# Nanobody candidates against the putative N-acetyltransferase YjcF

Target, putative N-acetyltransferase YjcF from the Terrabacteria group: MKVVVAVNKKEIIDNFLVRGKVFVIGQEIDYEIEFDGLDNDCTLFTAYIDEIPVGAARLYKNKVGRVATLVKYRKQGVASELMSFIEEHAKEIGLTELILNAQLYVKDFYEHLGYIPVGDIFQEAEIDHIKMKKEL

Starting nanobody, numbered sequentially along the chain: QVQLVESGGGLVRPGGSLRLSCAASGSDYIFSVMGWYRQAPGKQRELVARINARGRAKYADSVKGRFTISRDNAKNAVYLQMNSLKPEDTAVYYCNAVDSDNGPIDYWGQGTQVTVSS

None of these binders has been made or tested, so every structure and binding outcome is a computed prediction.

## 1. D101M

With mutation D101M, the candidate is predicted to underperform the starting design. The binder's Asp101, in CDR3, forms a salt bridge with target Lys63, lies against Gly65 and hydrogen-bonds to the target backbone at Arg66 and Asn101. With methionine there, the model cannot place the binder reliably. The likely reason is that a longer, neutral side chain cannot replace a carboxylate in this polar, positively charged site.

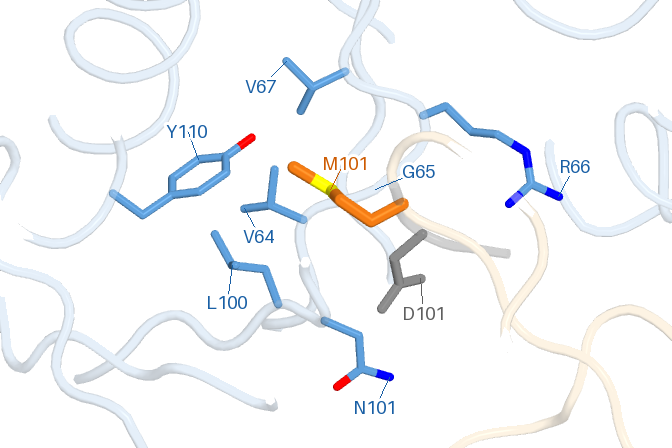
D101M near target Gly65, Arg66 and Asn101, with the old side chain in gray, the new one in orange and target residues in blue. In every panel, a dashed line is a polar contact in that particular model; the text counts only contacts that most of the models share.

## 2. I30P

Owing to I30P, the complex is predicted to strengthen. In CDR1, the binder's Ile30 touches only target Leu38, whereas proline keeps that contact and adds Tyr60 on a target strand. Its compact ring appears to suit this hydrophobic pair, and may also steady the CDR1 backbone. I30P is carried forward.

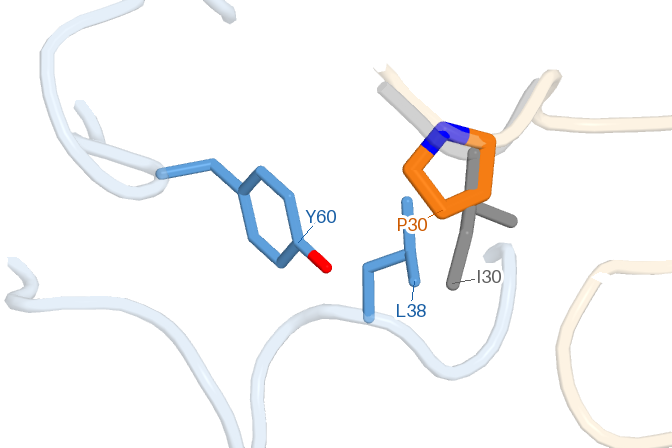
I30P beside target Leu38 and Tyr60.

## 3. P104A

The P104A variant is assessed next, and its predicted binding is weaker than that of the best design so far. The binder's Pro104, in CDR3, rests against Ile29 in a target loop. Alanine only grazes Ile29 and His129. The binder's Asn102 gains a hydrogen bond to the backbone of target Val67, but this does not seem to repay the lost nonpolar contact. Proline stays.

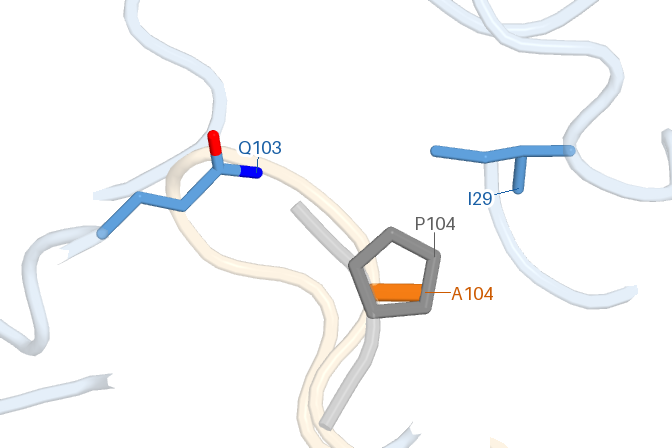
P104A with target Ile29 and Gln103.

## 4. S100A

With mutation S100A, the candidate is predicted to match the best design so far. The binder's Ser100, in CDR3, hydrogen-bonds to target Arg66 through its backbone. Alanine preserves that bond and touches target Ile33, while the neighboring binder Asp101 picks up salt bridges with target Arg58 and Arg66. The added contacts bring no clear gain, but the serine hydroxyl looks dispensable. The mutation is not adopted here.

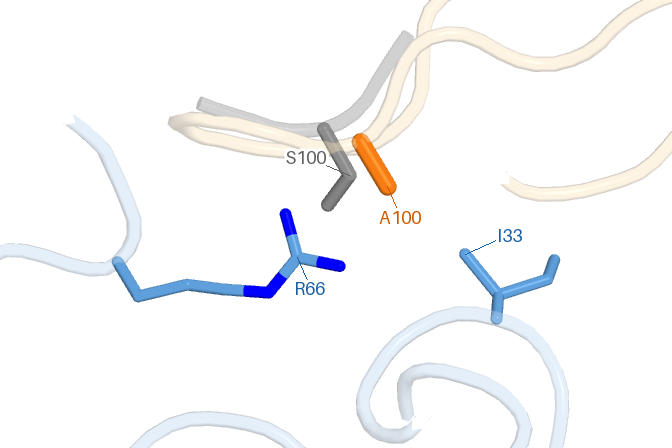
S100A with target Ile33 and Arg66.

## 5. N102Y

Owing to N102Y, the modelled complex weakens. The binder's Asn102, in CDR3, hydrogen-bonds to the backbone of target Asn101 and to Tyr110, which it also lies against. Tyrosine gives up these interactions for a contact with target Val67. The large ring seems a poor trade where a smaller residue can sit close to the target's polar groups, and it is not kept.

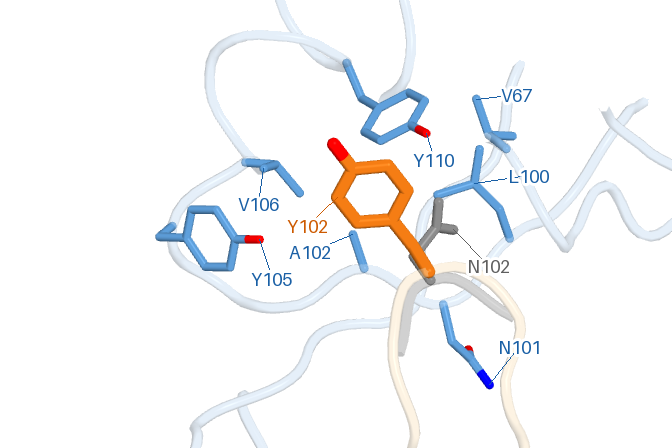
N102Y among target Val67, Asn101 and Tyr110.

## 6. P30L, S32T, Y107L

The variant assessed here combines P30L, S32T and Y107L, and its predicted binding is far weaker than that of the best design so far. No dependable binding mode emerges. Before the change, the binder's Pro30 covers target Leu38 and Tyr60, its Ser32 in CDR1 hydrogen-bonds to target Asp36 and Arg66, and its Tyr107 in CDR3 meets target Phe122.

Threonine retains a hydroxyl but adds a methyl group that could crowd those bonds, and each leucine replaces a ring. No one mutation can be blamed, and all three are dropped.

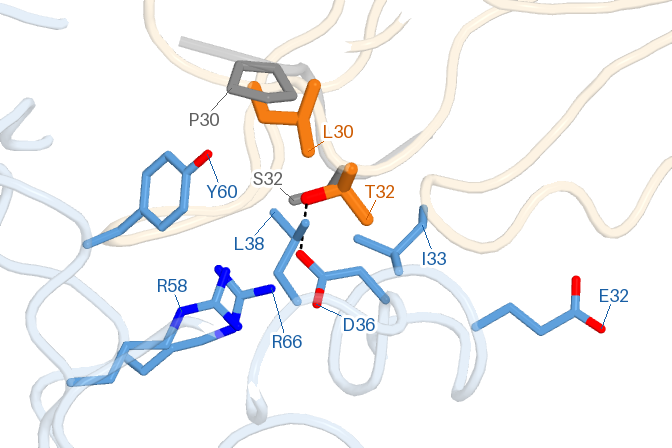
S32T and P30L near target Asp36, Leu38, Tyr60 and Arg66.

## 7. D101V

With mutation D101V, the candidate is predicted to underperform the best design so far by a wide margin. Valine is close to aspartate in size, but it cannot pair with target Lys63 or make side-chain hydrogen bonds, and the binder again has no reliable placement. Taken with methionine, this suggests that the trouble is the loss of the carboxylate more than the length of its replacement. The binder keeps Asp101.

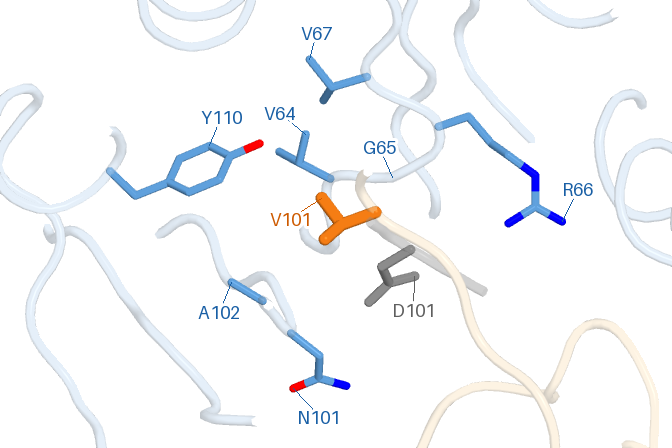
D101V near target Gly65, Arg66 and Asn101.

## 8. D101K

Owing to D101K, the complex is predicted to weaken sharply. Lysine replaces the acidic partner of target Lys63 with a like charge, in a region that also holds target Arg58 and Arg66. The model finds no convincing bound arrangement. Repulsion may contribute, although the neutral replacements show that it is not needed to unsettle the prediction. The mutation is discarded.

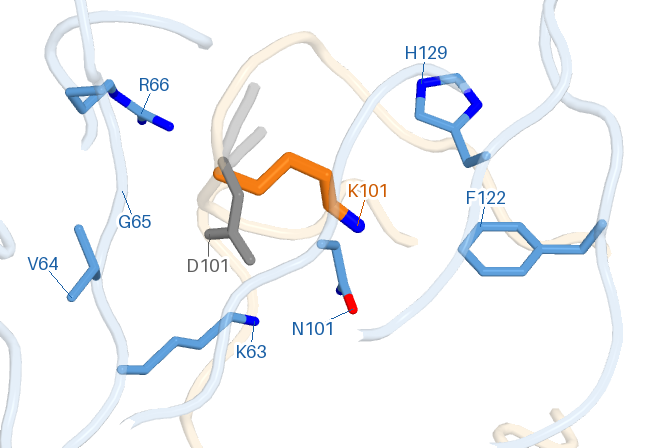
D101K near target Lys63, Arg66 and Asn101.

## 9. R54G

For the R54G variant, computed binding is stronger than that of the best design so far. The binder's Arg54, in CDR2, touches target Gly37 and makes a backbone-to-backbone hydrogen bond with Asp36. Glycine loses the Gly37 contact but keeps the bond, and the binder's Asn52 gains one to the backbone of target Glu32.

The arginine has no salt bridge to lose, and glycine's conformational freedom may let CDR2 settle better against the target main chain. R54G joins I30P in the best design so far.

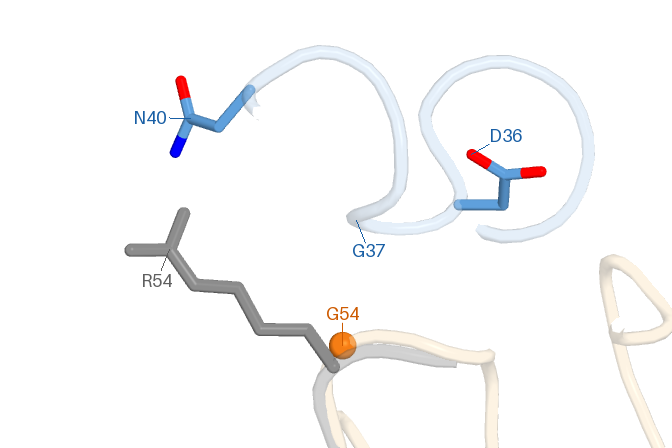
R54G beside target Asp36 and Gly37.

## 10. P30I, V98L, D106W

With mutations P30I, V98L and D106W, the candidate is predicted to underperform the best design so far. Returning binder position 30 to isoleucine forfeits target Tyr60. In CDR3, Leu98 touches target Ile33 just as valine does, and Trp106 finds no stable partner where aspartate brushes target Glu124.

Elsewhere, the binder's Ser32 and Asp101 lose hydrogen bonds to target Arg66, and its Asn102 loses one to target Asn101. New polar contacts with target Lys61, Arg66 and Arg58 apparently fail to compensate. The result agrees with the earlier preference for Pro30, though the other mutations may contribute. None is kept.

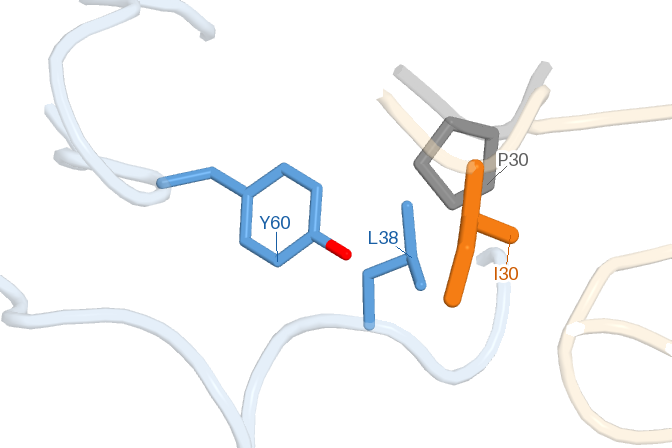
P30I beside target Leu38 and Tyr60.

## 11. R50D, G103F, D106P

After R50D, G103F and D106P, the complex is predicted to hold about as well as before. In CDR2, aspartate at position 50 gives up arginine's salt bridge with target Asp30. In CDR3, Phe103 lies against target Gln103 and Ile127, where glycine makes only glancing contacts, and Pro106 meets target Ala125.

Target Glu32 also changes partners, losing the binder's Lys58 and gaining its Asn52 and Arg56. Gains and losses may cancel, so the tie does not show that each mutation is neutral. The best design so far is unchanged.

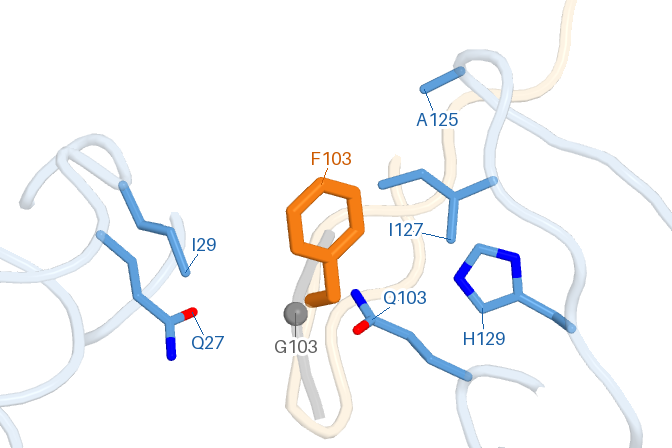
G103F near target Gln103, Ile127 and His129.

## 12. D99E, S100R, N102W

This variant carries D99E, S100R and N102W, all in CDR3, and its expected binding is weaker than that of the best design so far. Glu99 preserves aspartate's bonds to target Lys63 and Asn101. Arg100 reaches target Phe23, Ile29 and Ile33 and pairs with Glu34, but it also brings a positive charge close to target Arg66. Trp102 exchanges a bond to the target Asn101 backbone for contacts with Val67, Ala102, Val106 and Tyr110.

Meanwhile the binder's Asp101 loses its contact with target Gly65 and its backbone bond to Arg66. The added bulk may shift this central residue, although no single mutation is isolated. The set is dropped.

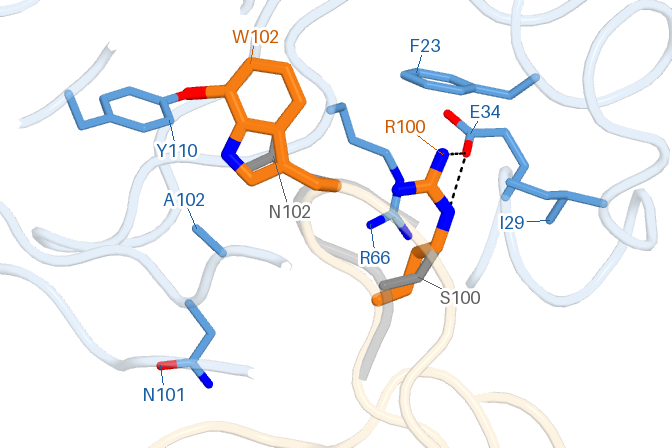
N102W and S100R with target Phe23, Glu34, Arg66 and Tyr110.

## 13. S100W

With mutation S100W, the candidate is predicted to rank level with the best design so far. Tryptophan keeps serine's backbone bond to target Arg66, spreads over Phe23, Ile29 and Ile33, and hydrogen-bonds to Glu34. The binder's Pro104 also gains a backbone bond to target His129. The contacts do not explain why so much added surface yields no advantage. Position 100 seems to accept both small and large neutral residues, and serine stays for now.

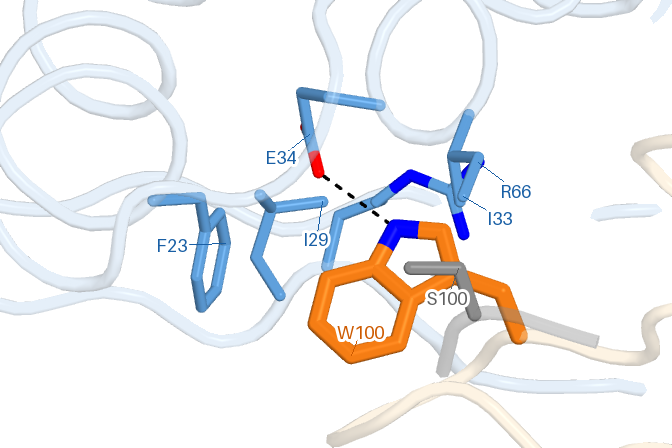
S100W among target Phe23, Ile29, Ile33, Glu34 and Arg66.

## 14. D99N, D101Y, Y107L

Owing to D99N, D101Y and Y107L, the modelled complex weakens greatly, and the binder's position becomes uncertain. The first two mutations remove both CDR3 carboxylates that pair with target Lys63, and the third removes the ring that meets target Phe122. Given the single replacements of the binder's Asp101, D101Y could plausibly suffice, so little can be concluded about the other two. All are discarded.

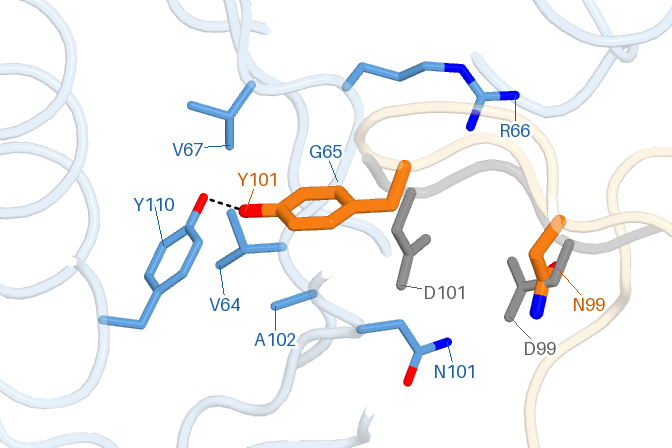
D101Y and D99N near target Gly65, Arg66 and Asn101.

## 15. S100A, N102A, P104I

The variant with S100A, N102A and P104I is assessed next, and its predicted binding is stronger than that of the best design so far. Ala100 retains the backbone bond to target Arg66, and Ile104 takes over proline's contact with target Ile29. The binder's Ala102 gives up asparagine's bond to the target Asn101 backbone, but nestles against that residue and uses its own backbone to bond with target Gln103 and His129. The binder's Asp101 adds a salt bridge with target Arg58.

A small residue at 102 may let CDR3 approach more closely. S100A alone is roughly neutral on an earlier design, but the gain here belongs to the set, and all three are carried forward.

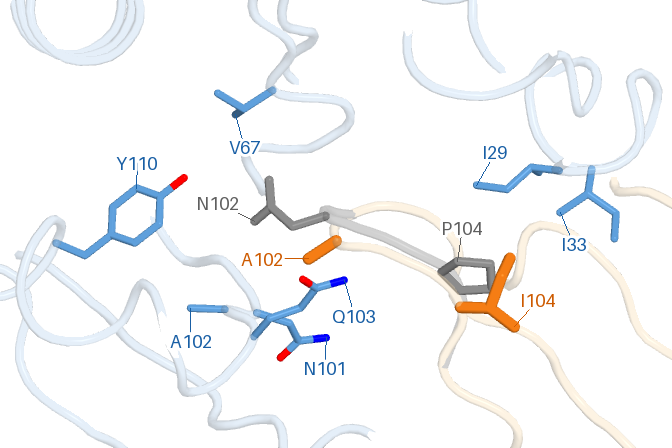
N102A and P104I with target Ile29, Asn101 and Gln103.

## 16. S32Y

With mutation S32Y, the candidate is predicted to fall far below the best design so far. The binder's Ser32 sits against target Asp36 and hydrogen-bonds to both it and Arg66. Tyrosine also has a hydroxyl, but carries it at the far end of a bulky ring, and the model no longer settles on a complex. The site probably has room only for a short side chain. Serine is retained.

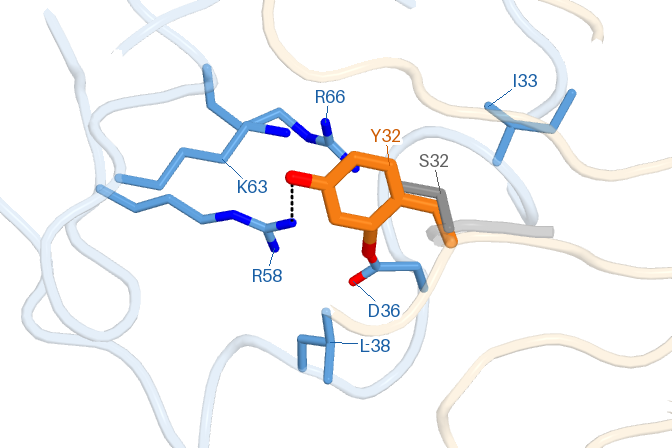
S32Y near target Asp36, Arg58 and Arg66.

## 17. A102T

Owing to A102T, the complex is expected to weaken. Threonine restores a hydrogen bond to the target Asn101 backbone but loses alanine's backbone bonds to target Gln103 and His129. The binder's Asp101 also parts from target Arg58, and its Ile105 from target Phe122. Even a modest, branched enlargement seems to shift the loop, which supports the case for a small residue here. Alanine stays.

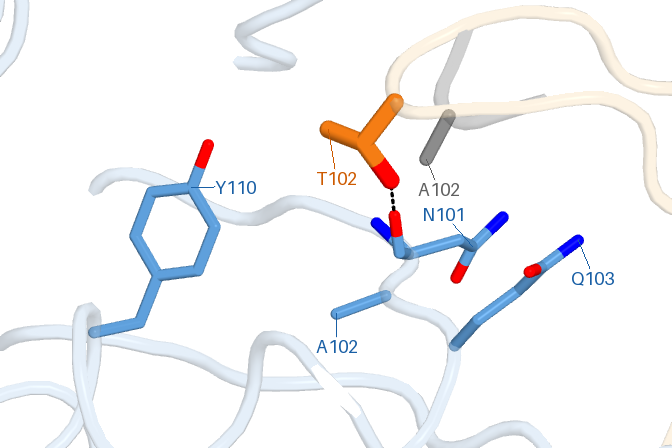
A102T with target Asn101, Gln103 and Tyr110.

## 18. N52P

For the N52P variant, predicted binding is weaker than that of the best design so far. The binder's Asn52, in CDR2, lies against target Asp36 and hydrogen-bonds to the backbone of Glu32 in a target helix. Proline keeps the Asp36 contact but has no hydrogen to donate. The lost bond is a likely cause, perhaps along with the constraint proline puts on the loop. The mutation is not kept.

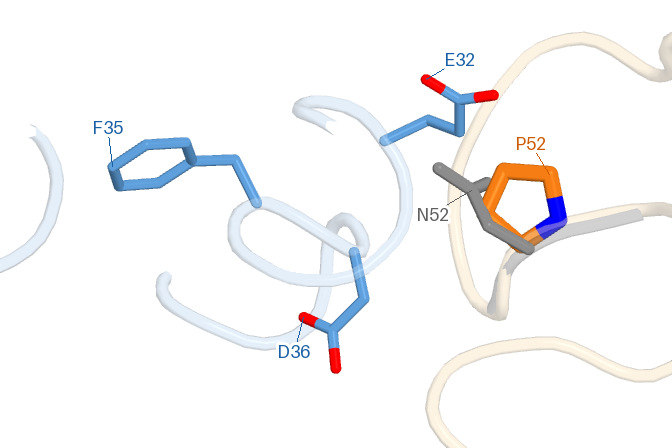
N52P near target Glu32 and Asp36.

## The final design

The best design overall is candidate 15, which carries I30P, R54G, S100A, N102A and P104I. It is predicted to bind far better than the starting nanobody, and its interface is modelled with confidence.

Final sequence: QVQLVESGGGLVRPGGSLRLSCAASGSDYPFSVMGWYRQAPGKQRELVARINAGGRAKYADSVKGRFTISRDNAKNAVYLQMNSLKPEDTAVYYCNAVDADAGIIDYWGQGTQVTVSS

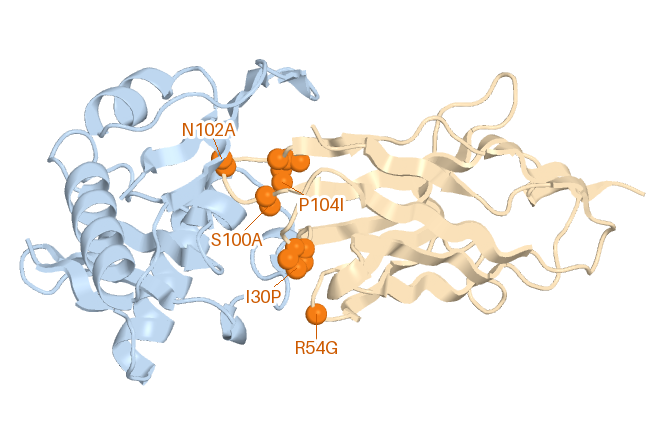
The whole final complex, with the target in pale blue, the binder in pale orange and side chains that differ from the start as orange spheres.

## What the target wants from a binder

Above all, the predictions favor aspartate at binder position 101, facing the target's Arg58, Lys63 and Arg66. Every replacement tried leaves the binding mode uncertain, though no other acidic residue is examined there. The binder's Asp99 gives target Lys63 a second acidic partner.

Around this center, the predictions favor small residues. Binder Ser32 bridges target Asp36 and Arg66, and binder Ala102 bonds through its backbone to target Gln103 and His129. Position 100 is more permissive, keeping its backbone bond to target Arg66 with every side chain tried. In CDR2, the favored pairing is Asn52, which bonds to the target Glu32 backbone, with Gly54, which joins Ala53 in backbone bonds to target Asp36.

Nonpolar contacts complete the modelled interface. Proline is favored at binder position 30, against target Leu38 and Tyr60, and position 104 appears to need a side chain as substantial as proline or isoleucine to cover target Ile29. The binder's Tyr29, Val33 and Ile105 also touch the target but are never varied.

The predictions argue against removing the charge at binder position 101, adding bulk at 32 or 102, shrinking 104 to alanine and placing proline at 52. They also give no reason to pursue contact area for its own sake, since candidates with large added side chains do no better than tie.